# Mutating a minibinder against an HTH merR-type domain

The surface covered by this binder is a largely hydrophobic patch of helices and connecting loops on a bacterial HTH merR-type domain-containing protein. The 83-residue minibinder meets it with its first and third helices.

Target sequence: MHEREHVKSRPVYVISVAAEITGLHPRTLRIYEERGLLTPVRRNRIRLYSDEDIERVRVIRQLIEAYRLNLAGVRLILEVHERLQVAHDGGDAVEWLIERILEGTRRE

Starting binder sequence: MEEEELEEELEEALEELVELFKSGGYDEEDLKEQFERIFSVLERLKEVVEEEGDEEELDDVEQQIGVFKILYKMLREYIEKNS

Co-folded model of the target and the binder:
């Protein structure tokens, strides 16, 4: 468990390799980083991706392809997921999401 | 005009979903009933917007449908884990 967890989070892949593994263009991975969906480690000014980062990319792709979300929608869903992991109940995550949606809709 | 009425229905349905979760006495059937209402309103809204031909607004509605589909799945899984 410790070895697997360490290896899974270990920054291993340069951007060209991460792009090959995920089937994406390197520019797409940079866009995901710019939008706050990924945070690759930098060592000696080089981006390094972990197995966890690769898996997160796969989730992002699934949300886009299966649910037709744009990147703003993906970020919203990833935030709800995180809130559900730490909440005592799902109510706080649901309320947070609904407030974001209603803020985009004016009651005029 | 029909669009504005559907948007109001959606807001009411979303407020009821928040109230359901805050009550603490809900189960999967309660969740299913609430989401069926939300999807019904969103699908009718999509039809109205498609007829009007506003592609930006149609995209926004389709984004909302996608968000609520995955939210429903996430909440069902959450209830199963915590039951």
């Amino acid at each position: 468990m410790h070895e697997r967890e360490h290896v899974k989070s270990r920054p291993v892949y340069v951007i060209s390799v991460a792009a090959e593994i995920t089937g994406l263009h390197p520019r797409t991975l940079r866009i995901y980083e710019e939008r706050g969906l990924l945070t690759p480690v930098r060592r000696n000014r080089i981006r390094l991706y972990s197995d966890e980062d690769i898996e997160r990319v796969r989730v992002i792709r699934q949300l886009i392809e299966a649910y037709r979300l744009n990147l703003a929608g993906v970020r919203l869903i990833l935030e709800v997921h995180e809130r559900l992991q730490v909440a005592h109940d799902g109510g706080d995550a649901v309320e947070w999401l609904i407030e974001r949606i209603l803020e985009g809709t004016r009651r005029e | 005009m029909e669009e504005e009425e559907l948007e109001e229905e959606l807001e009411e349905a979303l407020e009821e979903l928040v109230e359901l979760f805050k009550s603490g006495g809900y189960d999967e059937e309660d969740l299913k009933e609430q989401f069926e209402r939300i999807f019904s309103v969103l699908e009718r809204l999509k039809e109205v917007v498609e007829e009007e031909g506003d592609e930006e607004e149609l995209d926004d509605v389709e984004q909302q449908i996608g968000v609520f589909k995955i939210l429903y799945k996430m909440l069902r899984e959450y209830i199963e884990k915590n039951s």

All structures and binding outcomes described here are computed, not measured. Each design is made from, and compared with, the best design so far, called the parent. Mutations are always in the binder.

## Glu15→Tyr + Val18→Trp + Phe68→Glu

In helix 1, Glu15 has no steady contact, while Val18 packs on the target's Val94, Glu95 and Ile98. Phe68, in helix 3, covers target Ile98 and Ile101. The design is predicted to bind much more weakly, and no reliable pose emerges. Tryptophan may crowd the patch, and glutamate puts a charge against hydrophobic side chains.

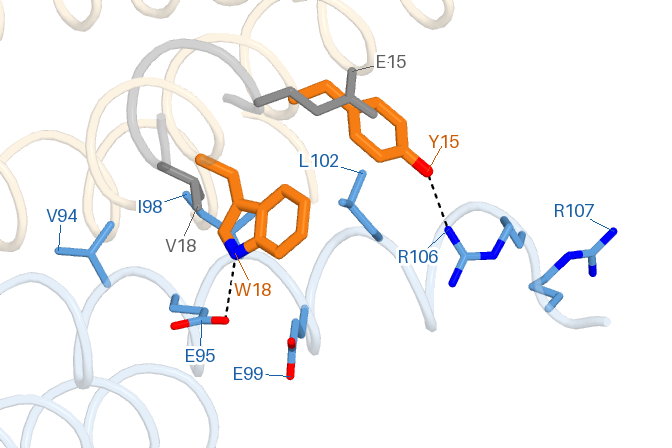
Val18→Trp and Glu15→Tyr near target Val94, Glu95, Ile98 and Leu102, with old side chains in gray, new ones in orange and target residues in blue. Dashes in these pictures mark polar contacts in a single prediction; only those that persist from model to model count as bonds in the text.

## Phe21→Trp + Ile70→Met

Phe21 lies over the target's Gly90, Gly91 and Val94, and Ile70 sits against its Leu63, Tyr67 and Ile77. Predicted binding is weaker, with the binder's placement uncertain. A wider ring or a longer chain could fit these sites poorly.

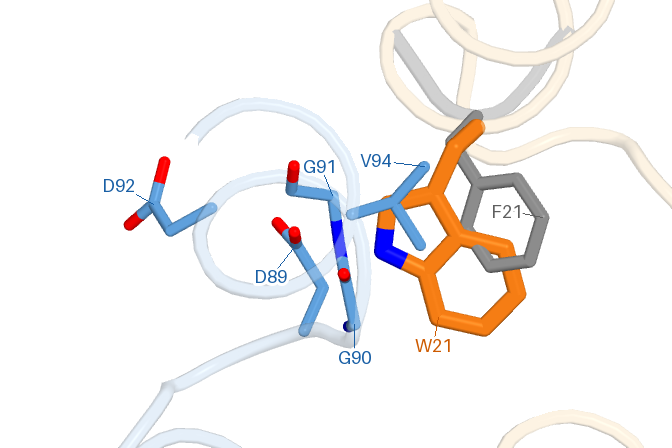
Phe21→Trp, laid onto the parent's pose, beside target Gly90, Gly91 and Val94.

## Glu11→Ser + Gly66→Pro + Met74→Trp

Glu11 rests on target Leu102, Gly66 grazes target Leu69, and Met74 reaches target Ile77, Val80, His81 and Leu84. This combination is predicted to bind more weakly and has no dependable pose. Proline may distort helix 3, and tryptophan may overfill the methionine's site.

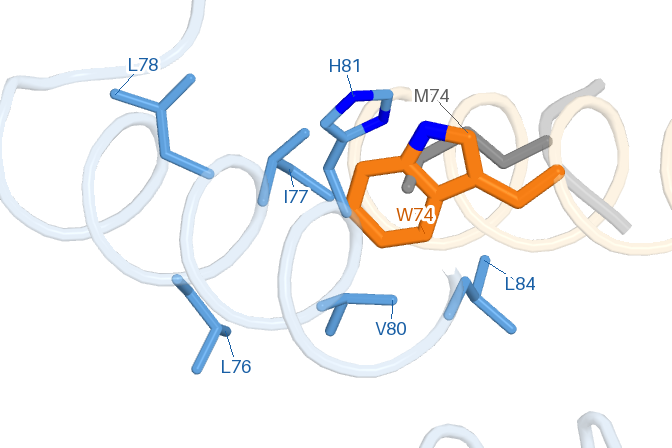
Met74→Trp, laid onto the parent's pose, among target Ile77, Val80, His81 and Leu84.

## Glu11→Gly + Glu15→Met + Lys22→Pro

Glu11 touches target Leu102, Glu15 has no regular partner, and Lys22 forms a salt bridge with target Glu95. Predicted binding is about the same, so the parent stays. None of the new residues holds a steady contact, suggesting that these polar edge interactions contribute little here. Proline may be tolerated because it falls near the end of helix 1.

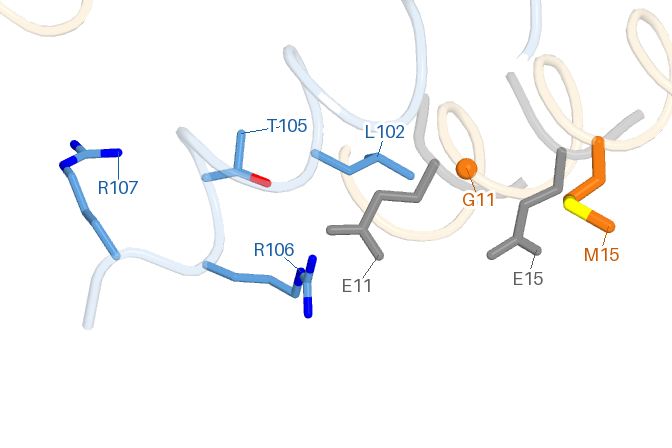
Glu11→Gly and Glu15→Met near target Leu102, Thr105, Arg106 and Arg107.

## Glu15→Asp + Phe21→Trp + Tyr78→Arg

Glu15 is free of the target, and Phe21 covers target Gly90, Gly91 and Val94. Tyr78 packs on target Leu84, Asp89 and Gly90 and hydrogen-bonds to the backbone from His88 to Gly90. The design is predicted to bind more weakly, and it docks differently. Asp15 now forms a salt bridge with target Arg83, Trp21 meets target Leu84 and His88, and Arg78 lies on target Trp96. These contacts apparently do not compensate for the original arrangement.

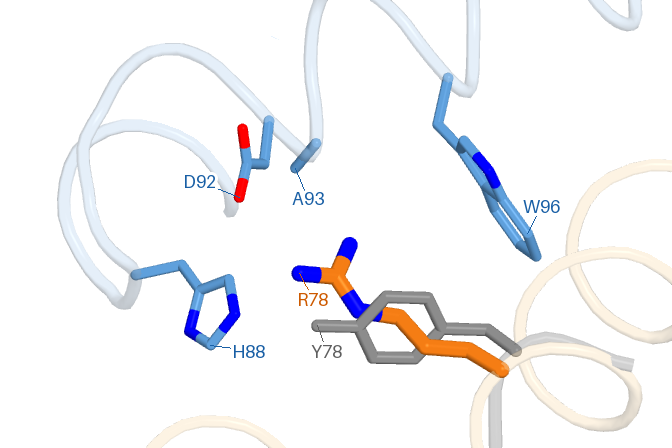
Tyr78→Arg, with the old binder laid onto the new pose, near target His88, Asp92, Ala93 and Trp96.

## Lys73→Pro + Leu75→Ile

Within helix 3, Lys73 brushes target Tyr67 and Leu75 packs on target Leu84 and Val94. Much weaker binding is predicted, without a clear docking position. A mid-helix proline removes a backbone hydrogen bond and could kink the binding face, though isoleucine may also contribute.

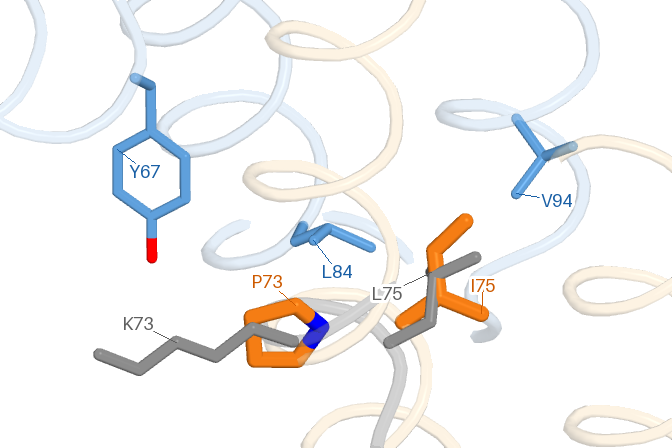
Leu75→Ile and Lys73→Pro, laid onto the parent's pose, with target Tyr67, Leu84 and Val94.

## Leu14→Phe + Met74→Leu + Leu75→Arg

Leu14 contacts target Ile98, Met74 spans target Ile77, Val80, His81 and Leu84, and Leu75 meets target Leu84 and Val94. The variant is predicted to bind far more weakly and cannot be placed reliably. Arginine is a plausible cause, since it brings charge to a hydrophobic contact.

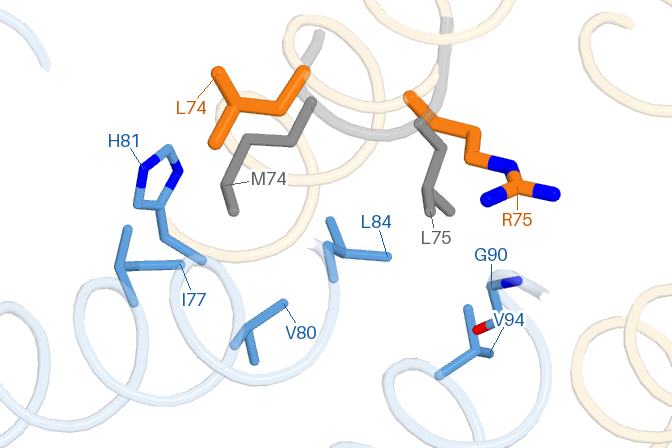
Met74→Leu and Leu75→Arg, laid onto the parent's pose, near target Ile77, His81, Leu84 and Val94.

## Val67→Tyr + Ile70→Phe

The binder's Val67 packs on target Leu97, and its Ile70 on target Leu63, Tyr67 and Ile77. Predicted binding is much weaker, and the pose is unresolved. Aromatic rings one turn apart may hold helix 3 away from a surface that accommodates aliphatic side chains.

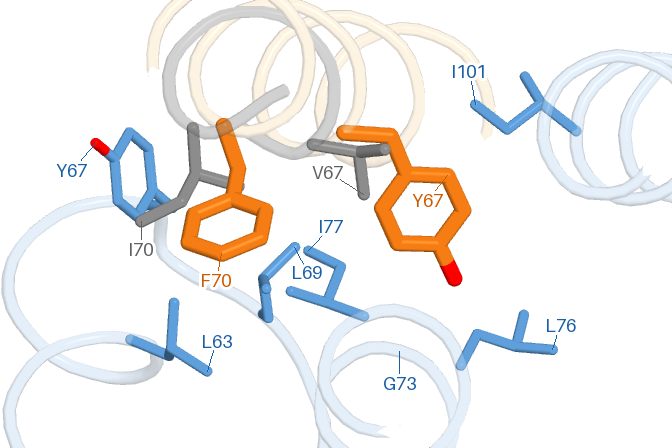
Val67→Tyr and Ile70→Phe facing target Leu63, Tyr67, Leu69, Gly73 and Ile77.

## Gln63→Tyr + Lys69→Arg + Leu75→Ile

Gln63 hydrogen-bonds to the backbone of target Arg68 and Asn70 and packs on target Leu69 and Asn70. The binder's Lys69 has no steady contact, and Leu75 touches target Leu84 and Val94. The design is predicted to bind much more weakly, with no trustworthy pose. Tyrosine probably cannot reproduce the amide's hydrogen bonds, although Ile75 now appears in a second large predicted loss.

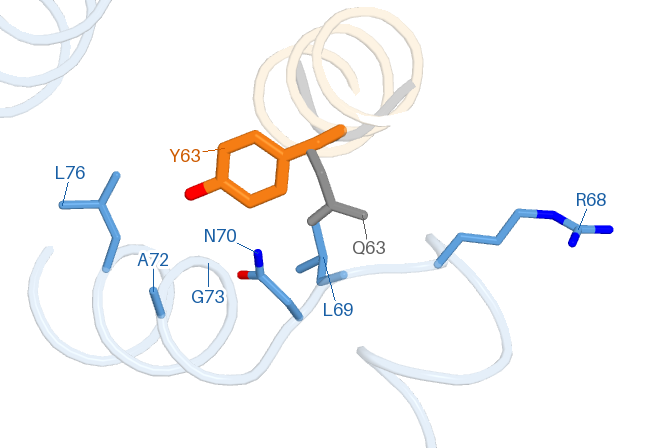
Gln63→Tyr beside target Arg68, Leu69, Asn70 and Gly73.

## Leu17→Tyr + Gln63→Ile

Leu17 leans on target Val94, while Gln63 bonds to the target backbone at Arg68 and Asn70. The pair is predicted to bind far more weakly, and the model settles on no clear complex. Isoleucine has no side-chain hydrogen-bonding group, and tyrosine may be too bulky at position 17.

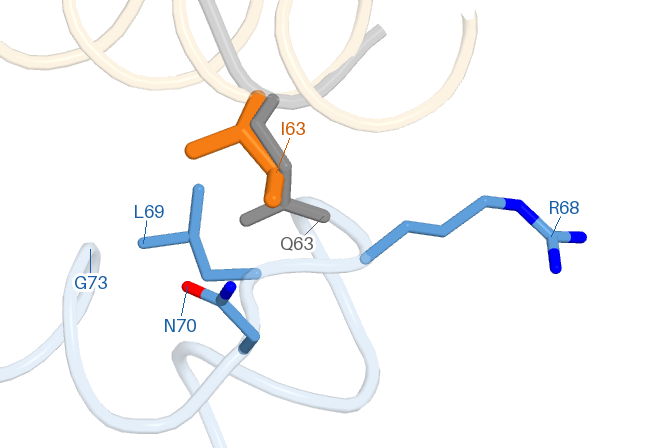
Gln63→Ile against target Arg68, Leu69, Asn70 and Gly73.

## Glu11→Ser + Phe21→Trp + Leu71→Ile

Glu11 contacts target Leu102, Phe21 covers target Gly90, Gly91 and Val94, and Leu71 packs on target Leu97. Weaker binding is predicted. Ser11 only skims target Leu102 and Arg106, Trp21 loses Gly90, and Ile71 keeps Leu97. Binder residues Leu14, Leu17 and Lys22 gain packing, so the contacts do not readily explain the result. Still, all three designs containing Trp21 fare worse, hinting that its ring is too large.

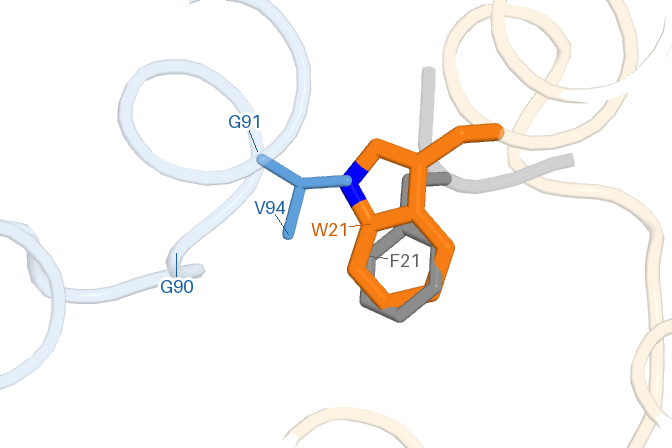
Phe21→Trp over target Gly90, Gly91 and Val94.

## Lys22→Asn + Gln63→Ile + Tyr78→Leu

Lys22 pairs with target Glu95, Gln63 bonds to the target backbone at Arg68 and Asn70, and Tyr78 does so from His88 to Gly90. This design is predicted to bind much more weakly and lacks a credible pose. Since losing Lys22 was tolerated earlier, the likelier cause is the removal of hydrogen bonds to both target loops.

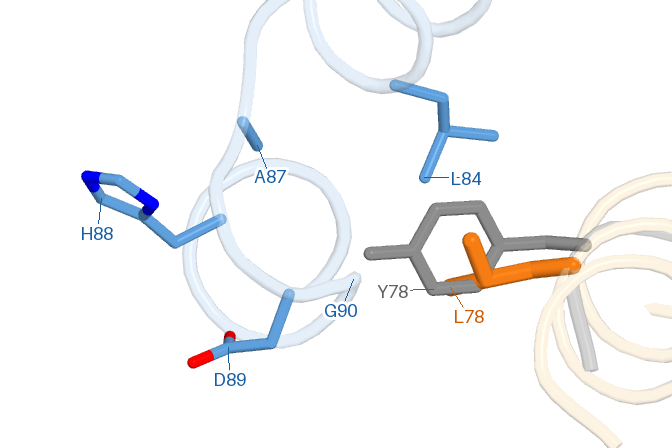
Tyr78→Leu, laid onto the parent's pose, near target Leu84, His88, Asp89 and Gly90.

## Phe21→Met + Gly66→Asn

Phe21 sits on target Gly90, Gly91 and Val94, and Gly66 is only just in reach of target Leu69. The design is predicted to bind much more tightly and becomes the parent. Asn66 adds a hydrogen bond to the backbone of target Arg68. Met21 keeps Gly90 and Val94, while the binder's Lys22 gains packing on target Gly91 and Glu95 and a salt bridge with Asp92. Flexible methionine may let helix 1 settle while asparagine secures helix 3, but their contributions cannot be separated.

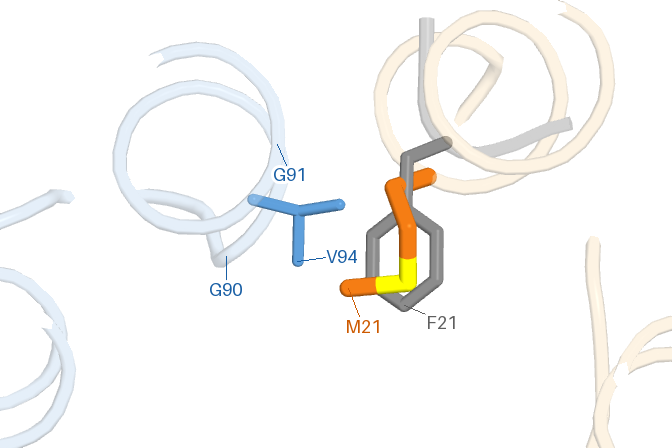
Phe21→Met beside target Gly90, Gly91 and Val94.

## Leu14→Phe + Leu17→Ala + Met21→Val

Along helix 1, Leu14 touches target Ile98, Leu17 target Val94, and Met21 target Gly90 and Val94. The variant is predicted to bind more weakly than the new parent. Phe14 adds target Leu102 and Val21 adds target Gly91, but Ala17 falls out of contact. Despite gains at binder Gln64 and Tyr78, Lys22 loses target Asp92 and Leu75 loses target Leu84. Redistributing bulk along the helix may loosen the fit around Val94.

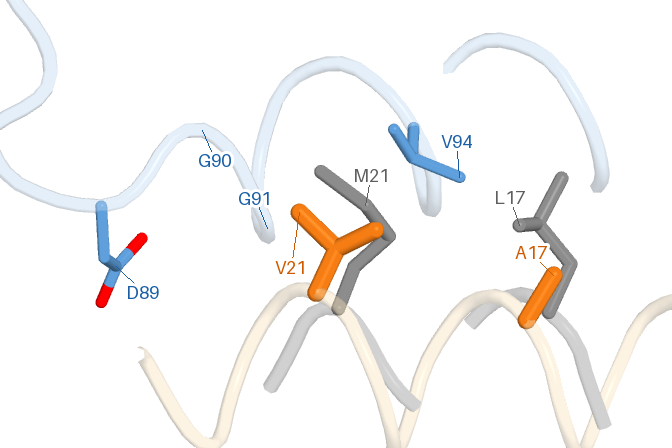
Met21→Val and Leu17→Ala near target Asp89, Gly90, Gly91 and Val94.

## Glu11→Gln + Gln64→Asn + Ile70→Val

Glu11 rests on target Leu102, Gln64 grazes target Ile101, and Ile70 packs on target Leu63, Tyr67, Leu69 and Ile77. Tighter binding is predicted, and all three mutations are carried forward. Gln11 and Asn64 behave like their predecessors, and Val70 gives up only Leu69. Binder Val18 and Phe68 lose target Ile98, and Lys22 loses its packing on target Glu95. The contacts do not explain the gain, though a snug site at position 70 would fit the results with methionine and phenylalanine.

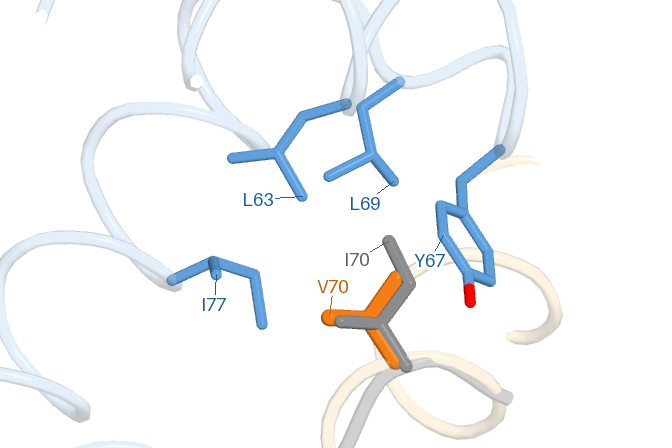
Ile70→Val among target Leu63, Tyr67, Leu69 and Ile77.

## Leu10→Phe + Leu14→Ala + Val67→Ile

Leu10 makes no steady contact, Leu14 packs on target Ile98, and Val67 on target Leu97. This design is predicted to bind more tightly and replaces the parent. Phe10 reaches target Ile101 and Leu102, Ala14 retains Ile98, and Ile67 adds target Gly73. Binder Val18 and Phe68 also regain Ile98. Alanine may make room for the ring one turn away, while isoleucine fills space without tyrosine's bulk.

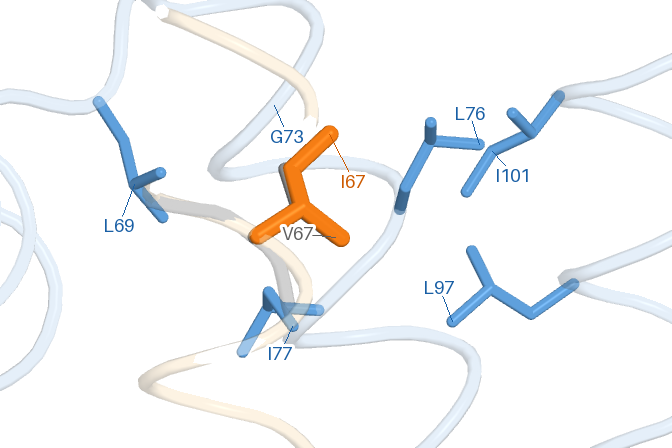
Val67→Ile near target Gly73, Leu76, Ile77 and Leu97.

## Met74→Leu + Lys81→Arg

Met74 now contacts target Ile77, Val80 and His81, and Lys81 has no steady partner. Predicted binding is essentially unchanged, and the parent is kept. Leu74 retains only His81, Arg81 brushes target Leu84 and Gln85, and binder Ile67 loses target Leu97. Methionine's longer reach appears dispensable.

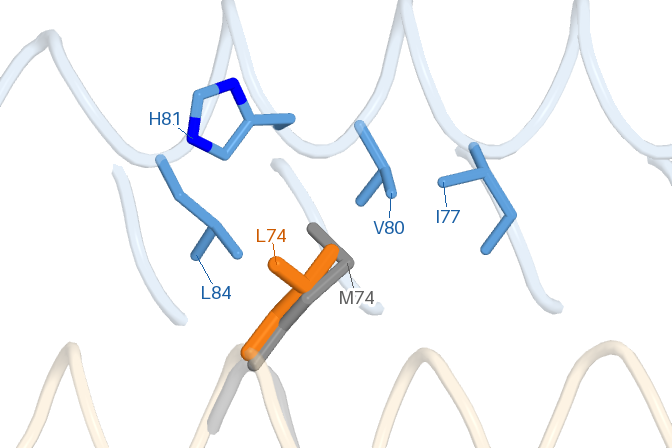
Met74→Leu facing target Ile77, Val80, His81 and Leu84.

## Val18→Thr + Tyr26→Ile + Met74→Leu

Val18 packs on target Val94, Glu95 and Ile98, Tyr26 lies in a loop without steady target contact, and Met74 meets target Ile77, Val80 and His81. The design is predicted to bind about as tightly as the parent, which stays. Thr18 keeps only Glu95, Leu74 only His81, and Ile26 remains unengaged, while binder Tyr78 gains packing on target Asp89. Replacements of similar size seem tolerable at positions 18 and 74.

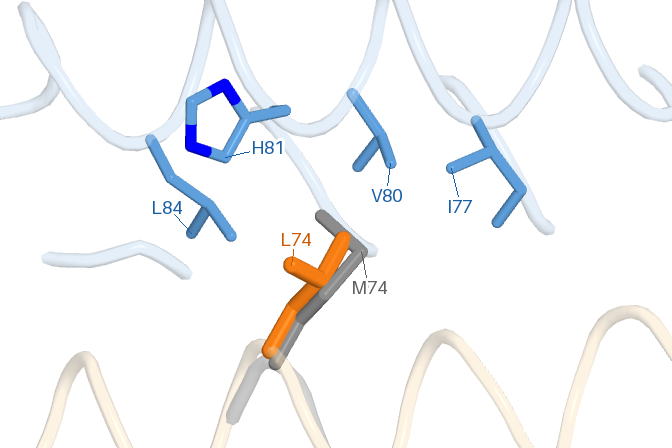
Met74→Leu beside target Ile77, Val80, His81 and Leu84.

## The accumulated mutations

The best design carries Leu10→Phe + Gln11 in place of Glu11, together with Leu14→Ala + Phe21→Met + Gln64→Asn + Gly66→Asn + Val67→Ile + Ile70→Val. It is predicted to bind much more tightly than the starting binder, with a confidently modelled interface.

Final binder sequence: MEEEELEEEFQEAAEELVELMKSGGYDEEDLKEQFERIFSVLERLKEVVEEEGDEEELDDVEQNINIFKVLYKMLREYIEKNS

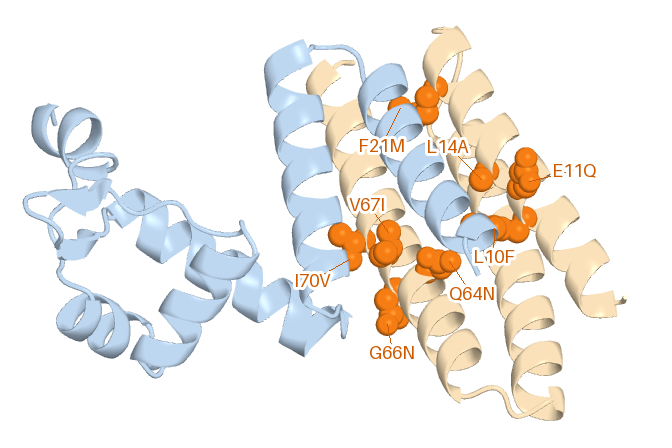
The whole final complex, with the target in pale blue, the binder in pale orange and side chains that differ from the start as orange spheres.

## What this target wants from a binder

The predictions favor a closely fitted hydrophobic face with hydrogen bonds at both ends, although no mutation was tested alone. On binder helix 3, the amides of Gln63 and Asn66 engage the target backbone around Arg68, while Tyr78 engages it at His88 and Gly90. Between them, the favored side chains are Ile67 and Leu71 against target Leu97, Phe68 against target Ile98 and Ile101, a compact Val70 beside target Tyr67, methionine or leucine at 74, and Leu75 against target Leu84 and Val94.

On helix 1, the predictions favor Phe10 paired with a small Ala14 along target Ile98, Ile101 and Leu102, and Leu17, Val18 and a flexible Met21 around target Val94. Lys22 complements target Asp92 and Glu95, though it was dispensable in the starting binder.

The predictions weigh against tryptophan at binder positions 18, 21 or 74, aromatic rings at 14, 17, 67 or 70, charge at 68 or 75, isoleucine at 75, proline within helix 3, and replacing Gln63 or Tyr78.